What Makes a Binder Fit ArsD? Trace the Replacements and Guess Each Outcome

The target is the arsenical resistance operon trans-acting repressor ArsD from Moorella, possibly just one domain of it.

Target sequence: MAKVKVEIYDYPSSGGGCGCGCGGGAAMTTAAIKKQVGELQQQLEEKFAGQAEAVYIDLRAVPRDQVPSELRALTNGPYPAPLVVVDGTPRYAGDIPCEEIIKEVGNILA

Starting binder, a 73-residue miniprotein and the first running best: NSPEEREERVRRFWEAFQELMRMFAEAKRRGDRRLVREIRRRLRELEERAEEKLPFLARYMMRKARRLERELN

Modelled complex:
């Protein structure tokens, strides 16, 4: 059974801020990312009944040759986490827009 | 064309964006309105190029620039 995968890549910081203050705006924490992935997975199951799934991925735990080359380029400097990859193609950075992701998954499955 | 060429293109684009954002924040902090407008124009041009090759970054760039603009208002 072929499923459409939505992969959400996180690059967790080492648990604390760098001490340079709260820099320009609310980056998603790892906890918030994981919670939103769970919500997205629930919505995908309700709409597509096992034809789609969402997966949380810690980029630092992935072997280098399994990391998409475009994502590797972004580890130089502040990482724009989370990175959302829909069906193998990077689509979003910095947030998880559930309604847009669900629309795209529906278009792929149609 | 090759994976290495795509990776290097992404890297250069990302570095250019980060440099423009740093310059933008500094220009806004100084109140240098002319420089702010020039950098904003360059950010739009970089975003337009990204939409062809790196659309996921173009959206992030726009949100980041707007948030910075609000915080320095």
């Amino acid at each position: 059974m072929a499923k459409v995968k939505v992969e959400i890549y996180d690059y967790p910081s080492s648990g604390g801020g760098c001490g340079c203050g709260c820099g320009g705006g609310a980056a998603m924490t790892t906890a918030a990312i994981k919670k939103q992935v769970g919500e997205l997975q629930q919505q995908l199951e309700e709409k597509f009944a096992g034809q789609a799934e969402a997966v949380y991925i810690d980029l630092r735990a992935v072997p280098r040759d399994q990391v998409p080359s475009e994502l590797r380029a972004l580890t130089n400097g502040p990482y724009p986490a989370p990175l959302v990859v829909v069906d193998g193609t990077p689509r979003y950075a910095g947030d998880i827009p559930c309604e847009e992701i669900i629309k795209e998954v529906g278009n792929i499955l149609a | 064309n090759s994976p290495e060429e795509r990776e290097e293109r992404v890297r250069r684009f990302w570095e250019a964006f980060q440099e423009l954002m740093r310059m933008f924040a500094e220009a806004k902090r100084r109140g240098d309105r002319r420089l702010v407008r020039e950098i904003r124009r360059r950010l739009r041009e970089l975003e337009e190029r990204a939409e062809e090759k790196l659309p996921f970054l173009a959206r992030y760039m726009m949100r980041k620039a707007r948030r910075l603009e609000r915080e320095l208002n």

Every structure and every binding outcome below is computed; no laboratory measurement of affinity backs any of them.

Imagine a version of this binder that differs from the running best only by W14L. W14 sits on the binder's first helix, where it rests against the target's L74 and P80. How would its affinity for the target compare?

Prediction: lower affinity than the reference, by a plain margin. The model no longer settles on a trustworthy docked arrangement. Leucine is smaller and has no aromatic ring, so it probably covers less of that greasy patch. W14 stays.

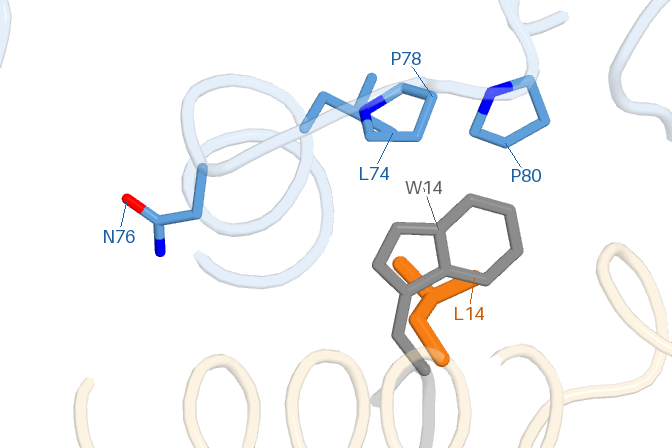
Close-up of W14L, with the old side chain in gray, the new one in orange and the target's L74, N76, P78 and P80 in blue. The close-ups each come from a single predicted structure, whose polar contacts are dashed; only those that persist from model to model count as bonds in the text.

In what direction, if any, would E7K/E15Q/Q18L/F56W move binding to the target? On helix 1, E7 lies against the target's S69 and A73, E15 hydrogen-bonds to N76, and Q18 only grazes N76, G77 and P78. On helix 3, F56 covers the target's L74, L83, P90, R91 and Y92.

Prediction: downward, and by a large amount. No reliable pose emerges. E7K swaps an acid for a base, which may hurt, but four replacements arrive together and none can be singled out.

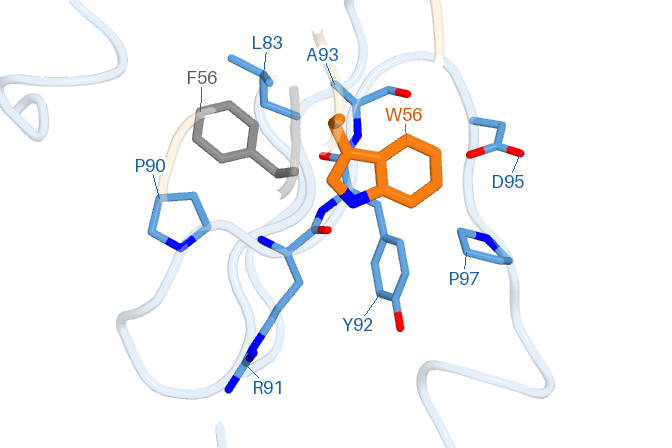
Close-up of F56W, laid onto the earlier design's pose, with the target's L83, P90, R91, Y92, A93, D95 and P97.

What is the expected affinity change for the E7R/R59M/Y60I/R63K variant? E7 is the helix 1 residue beside the target's S69 and A73. The other three are on helix 3: R59 pairs with the target's E100, Y60 lies on P80, A93 and G94, and R63 pairs with D95.

Prediction: a large decrease, again with no dependable pose. R59M gives up a positive charge that had an acidic partner, a plausible cost, though the mutant cannot say which replacement matters most.

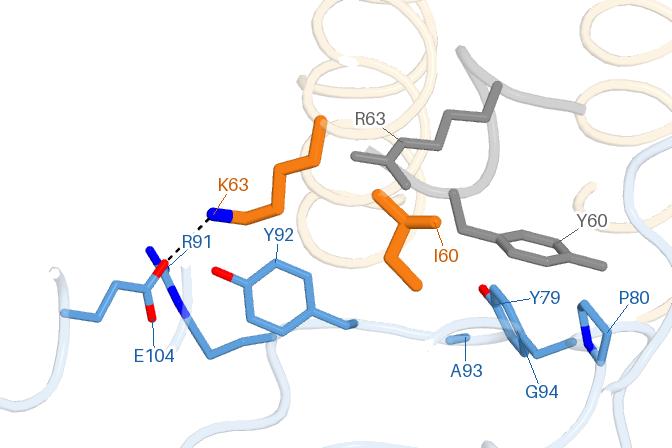
Close-up of Y60I and R63K, with the target's Y79, P80, R91, Y92, A93, G94 and E104.

Does F56W undermine what the running best already does well against the target? This is one of the earlier replacements, now on its own. F56 already covers the target's L74, L83, P90, R91 and Y92 from helix 3.

Prediction: no, it builds on it, with a large gain. W56 keeps all of those contacts and adds A93. Elsewhere, R6 now reaches the target's E70 and W14 hydrogen-bonds to the backbone of T75, while L57 lets go of L74. The likely reason is tryptophan's larger aromatic surface. F56W is carried forward into the new running best.

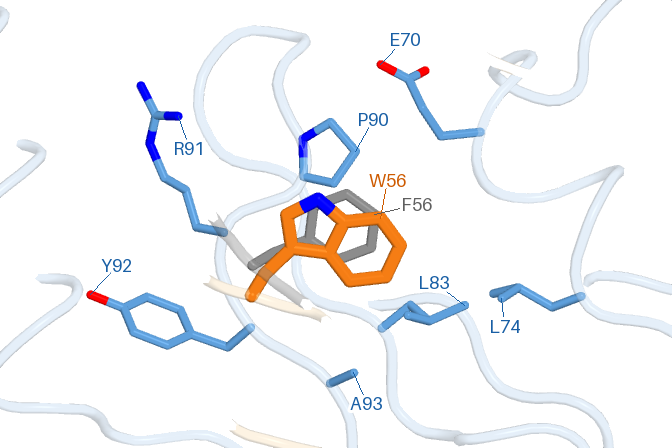
Close-up of F56W, with the target's E70, L74, L83, P90, R91, Y92 and A93.

Imagine a version of this binder that differs from the running best only by R6E/Q18R/R37E/W56F. R6 forms a salt bridge with the target's E70, Q18 rests on G77, R37 on helix 2 has no steady target contact, and W56 covers the patch from L74 to A93. How would its affinity compare?

Prediction: much lower than the reference, with the pose lost. R6E would set an acid facing the target's acidic E70, and like charges repel. W56F also undoes the favorable swap, so the blame cannot be divided.

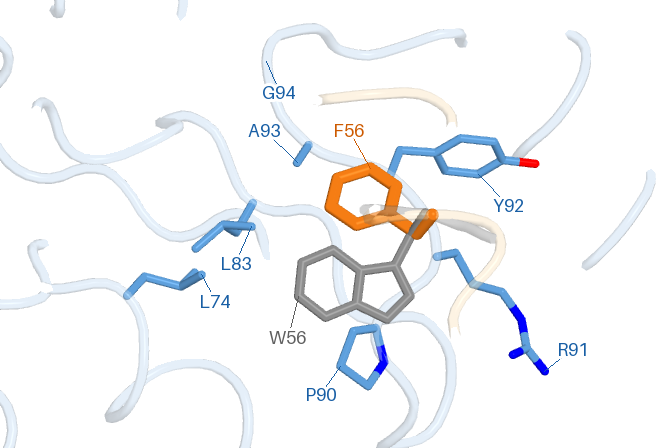
Close-up of W56F, laid onto the earlier design's pose, with the target's L74, L83, P90, R91, Y92, A93 and G94.

In what direction, if any, would E15D/Q18M/R22Y/R29I move binding to the target? All four are on helix 1. Q18 rests on the target's G77, E15 and R22 come only marginally near N76, and R29 touches nothing steadily.

Prediction: sharply downward. This time there is a pose to inspect: M18 shifts to the target's P78, Y22 only skims C22, D15 finds no steady partner, and W14 loses T75. The binder's R11 also ends up near the target's R64, an unfavorable pairing of like charges that may contribute.

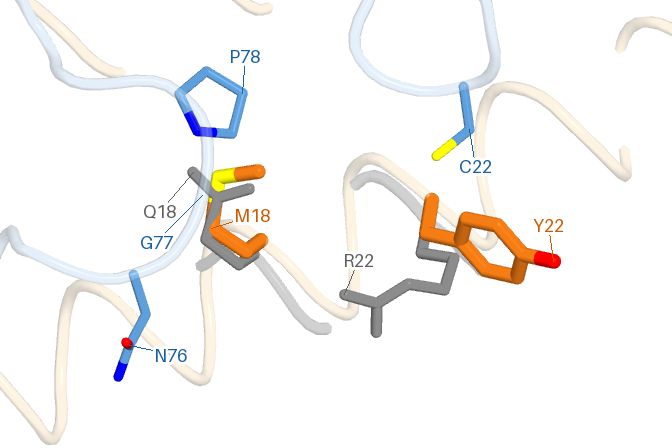
Close-up of Q18M and R22Y, with the target's C22, N76, G77 and P78.

What is the expected affinity change for the E15D variant? The same helix 1 replacement now stands alone, at a position where E15 has only a marginal brush with the target's N76.

Prediction: none to speak of. D15 hydrogen-bonds to N76, but W14 gives up T75 and leans on N76 instead. The gain and the loss may roughly cancel. E15 stays for now.

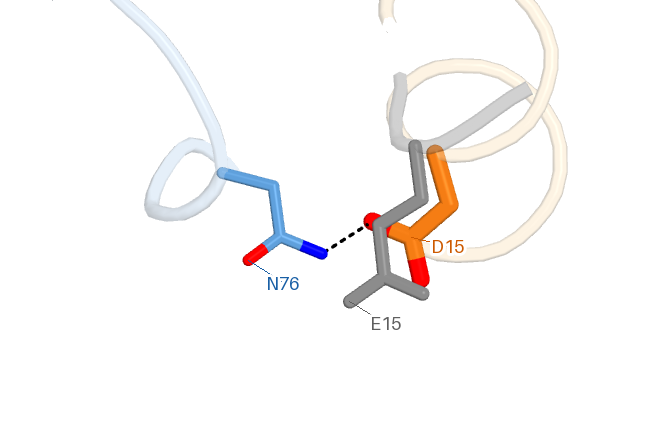
Close-up of E15D, with the target's N76.

Does E19R undermine what the running best already does well against the target? E19 is on helix 1 but has no steady contact with the target.

Prediction: no, it keeps pace, with affinity about the same. R19 makes no steady contact either, so even a full reversal of charge probably goes unnoticed here. The replacement is not kept.

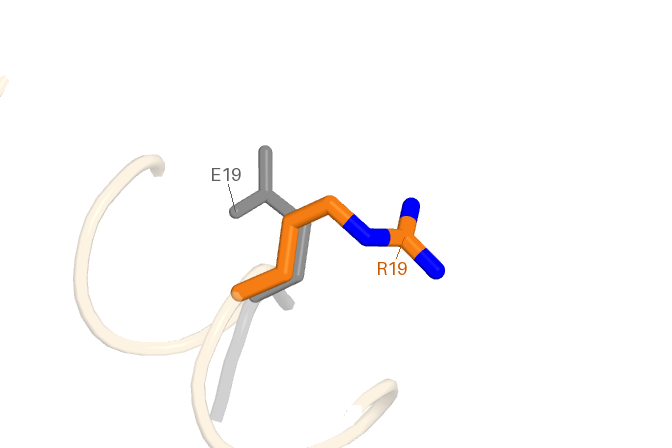
Close-up of E19R, where no target residue is close enough to be drawn.

Imagine a version of this binder that differs from the running best only by Q18E. Q18 is the helix 1 residue resting on the target's G77. How would its affinity for the target compare?

Prediction: much lower than the reference. E18 leaves G77 and hardly meets P78, and W14 loses T75. That second loss also occurred with E15D, at no clear cost, so it is a weak explanation alone. The two side chains are nearly the same size, which makes the added negative charge the likelier problem.

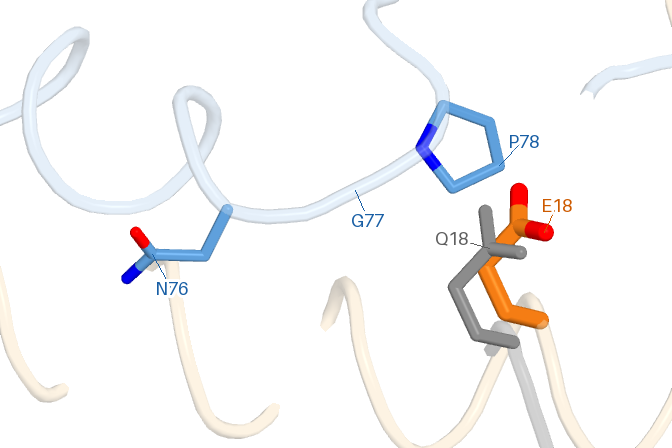
Close-up of Q18E, with the target's N76, G77 and P78.

In what direction, if any, would Q18M/R59Y/Y60F/R63Q move binding to the target? Q18 rests on the target's G77. On helix 3, R59 and R63 both form salt bridges with D95, and Y60 lies on P80, A93 and G94.

Prediction: steeply downward, with no pose worth trusting. Two positive charges facing the acidic D95 vanish at once, which probably hurts, though Q18M and Y60F may share the damage.

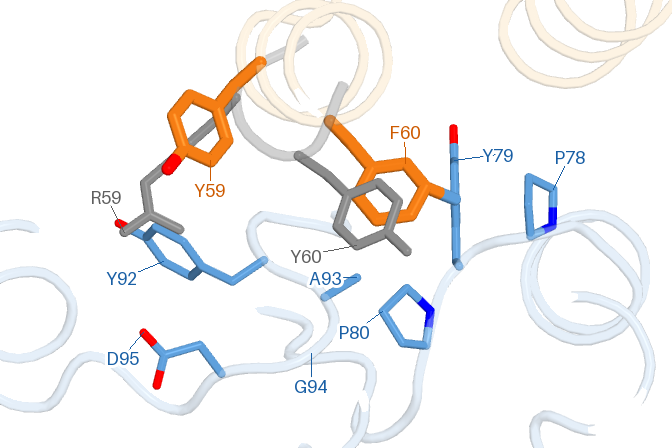
Close-up of Y60F and R59Y, with the target's P78, Y79, P80, Y92, A93, G94 and D95.

What is the expected affinity change for the Y60L variant? Y60, on helix 3, lies against the target's P80, A93 and G94.

Prediction: a large decrease, and the docked arrangement becomes uncertain. With only one replacement, the cause is position 60 itself. Leucine is greasy but lacks the aromatic ring and hydroxyl of tyrosine, so greasiness alone seems not to be enough.

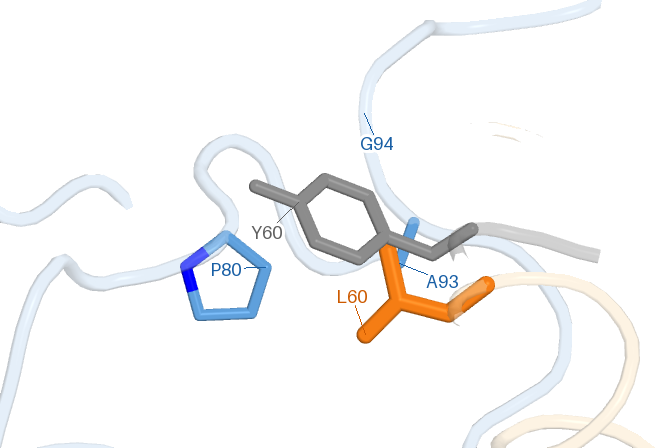
Close-up of Y60L, with the target's P80, A93 and G94.

Does E15D/E19R/E51M/K53L undermine what the running best already does well against the target? E15 is only marginally near the target's N76. E19, on helix 1, and E51 and K53, on helix 2, have no steady contact.

Prediction: no, it builds on it, by a plain margin. D15 hydrogen-bonds to N76, and R63 now hydrogen-bonds to the backbone of A93, while R59 loses Y92 and D95. E15D and E19R each left affinity about unchanged alone, and M51 and L53 touch nothing on the target, so the contacts don't really explain the gain. All four replacements are carried forward, alongside W56.

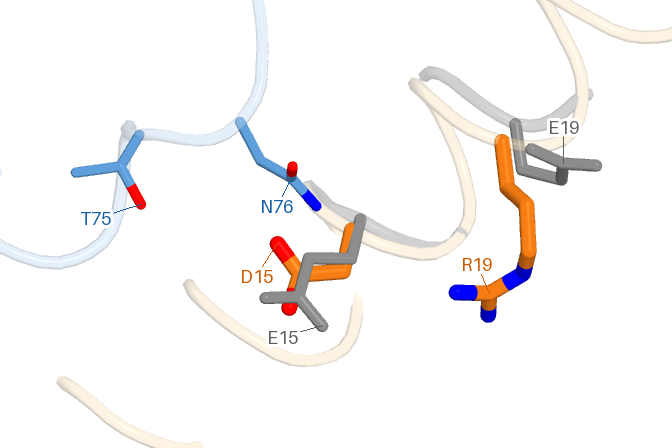
Close-up of E15D and E19R, with the target's T75 and N76.

Imagine a version of this binder that differs from the running best only by E7D/Y60W/R63E/K64R. E7 now forms a salt bridge with the target's R72 as well as touching S69 and A73. Y60 lies on P80, A93 and G94, while R63 and K64 hydrogen-bond to the backbones of A93 and G25. How would its affinity compare?

Prediction: much lower than the reference, without a credible pose. R63E reverses the charge of a side chain in use at the interface, a likely but unproven culprit among four.

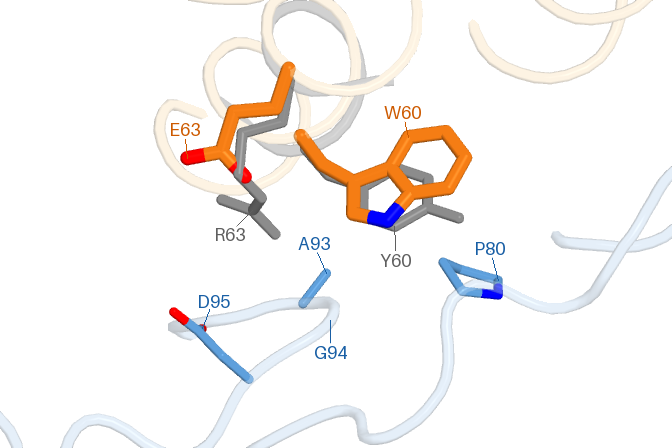
Close-up of Y60W and R63E, laid onto the earlier design's pose, with the target's P80, A93, G94 and D95.

In what direction, if any, would R37E move binding to the target? R37 is on helix 2 and has no steady contact with the target.

Prediction: no direction; it stays put. E37 touches nothing either, and the only change is W14 also leaning on the target's N76. Charge probably matters little this far from the interface. R37 stays.

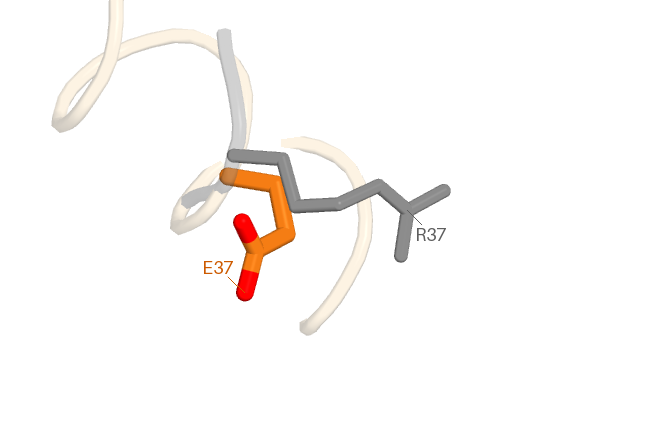
Close-up of R37E, where no target residue is close enough to be drawn.

What is the expected affinity change for the V36A variant? V36 is next door on helix 2, also without a steady target contact.

Prediction: none to speak of. A36 makes no contact either, and trimming a side chain that the target never meets plausibly costs little. V36 stays.

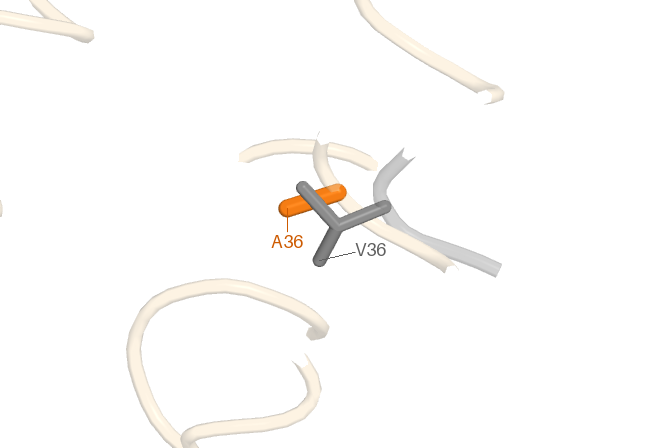
Close-up of V36A, where no target residue is close enough to be drawn.

Does P3L/E7W/W14S/W56R undermine what the running best already does well against the target? P3 hydrogen-bonds through its own backbone to the target's S69, and E7 pairs with R72. W14 covers L74 and P80, and W56 covers L83, P90, R91 and A93.

Prediction: yes, it undermines it badly, and no firm pose remains. Two broad aromatic surfaces disappear together, probably a heavy loss, but the four effects cannot be separated.

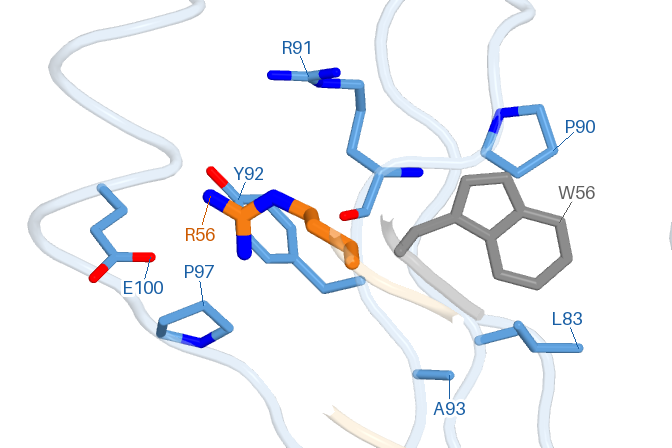
Close-up of W56R, laid onto the earlier design's pose, with the target's L83, P90, R91, Y92, A93, P97 and E100.

Imagine a version of this binder that differs from the running best only by E7Q. E7 touches the target's S69 and A73 and forms a salt bridge with R72. How would its affinity for the target compare?

Prediction: much lower than the reference, with the pose no longer dependable. Glutamine is almost the same size but carries no charge, so the lost salt bridge with R72 is the likely reason.

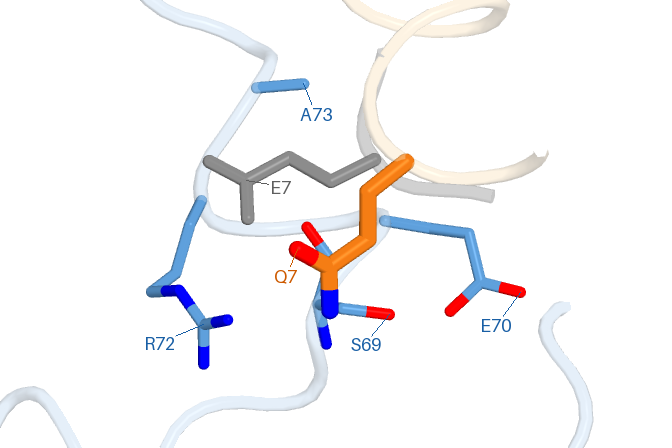
Close-up of E7Q, laid onto the earlier design's pose, with the target's S69, E70, R72 and A73.

In what direction, if any, would E7D/V10D/W56P/E71A move binding to the target? E7 pairs with the target's R72, V10 nestles against E70, A73 and L74, W56 covers L83, P90, R91 and A93, and E71 rests on G24.

Prediction: far downward, with no convincing pose. V10D puts a charge where a greasy side chain sat beside the target's acidic E70, a probable penalty, but W56P and the others are confounded with it.

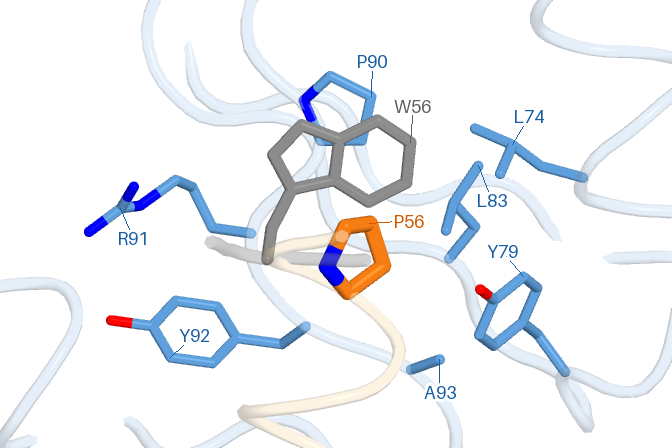
Close-up of W56P, with the target's L74, Y79, L83, P90, R91, Y92 and A93.

What is the expected affinity change for the E7D/W14Q/W56M/Y60W variant? E7 pairs with the target's R72, W14 covers L74 and P80, W56 covers L83, P90, R91 and A93, and Y60 lies on P80, A93 and G94.

Prediction: a large decrease, and the binding pose dissolves. Losing the aromatic rings at 14 and 56 probably hurts, although the separate shares stay unknown.

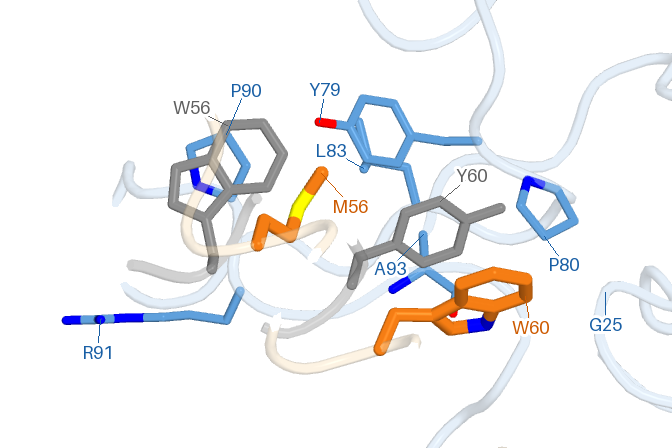
Close-up of W56M and Y60W, with the target's G25, Y79, P80, L83, P90, R91 and A93.

The overall best is therefore the running best that carries E15D/E19R/E51M/K53L/F56W. It is predicted to bind far better than the starting design, with a confidently modelled interface.

Final design: NSPEEREERVRRFWDAFQRLMRMFAEAKRRGDRRLVREIRRRLRELEERAMELLPWLARYMMRKARRLERELN

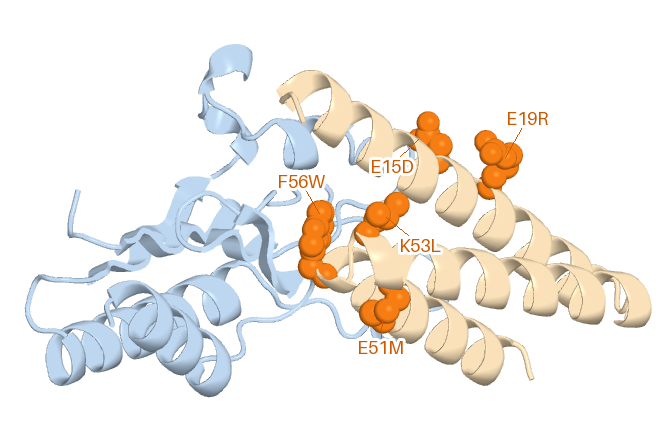
The whole final complex, with the target in pale blue, the binder in pale orange and the side chains that differ from the start as orange spheres.

What does this target want from a binder? The predictions favor broad aromatic side chains on its greasy surface. Position 56 is best as tryptophan, over L83, P90, R91 and A93. Position 14 also favors tryptophan, since leucine alone is predicted to weaken binding. Position 60 favors tyrosine: leucine alone fails badly, while isoleucine, phenylalanine and tryptophan were tried only in losing groups.

Charge needs equal care. Glutamate at 7 suits the target's R72, and even neutral glutamine is predicted to cost a great deal; aspartate there appeared only in losing groups. Arginine at 6 suits the target's E70, and R63 and K64 reach backbone on the target, though replacements at these three were never tested alone. Position 18 favors neutral glutamine over glutamate. Position 15 accepts glutamate or aspartate.

Positions 19, 36 and 37, away from the target, tolerated the single changes tried. Those at 51 and 53 came with a gain that remains unexplained. The predictions advise against shrinking the aromatics, removing the charge at 7 or adding an acid at 18.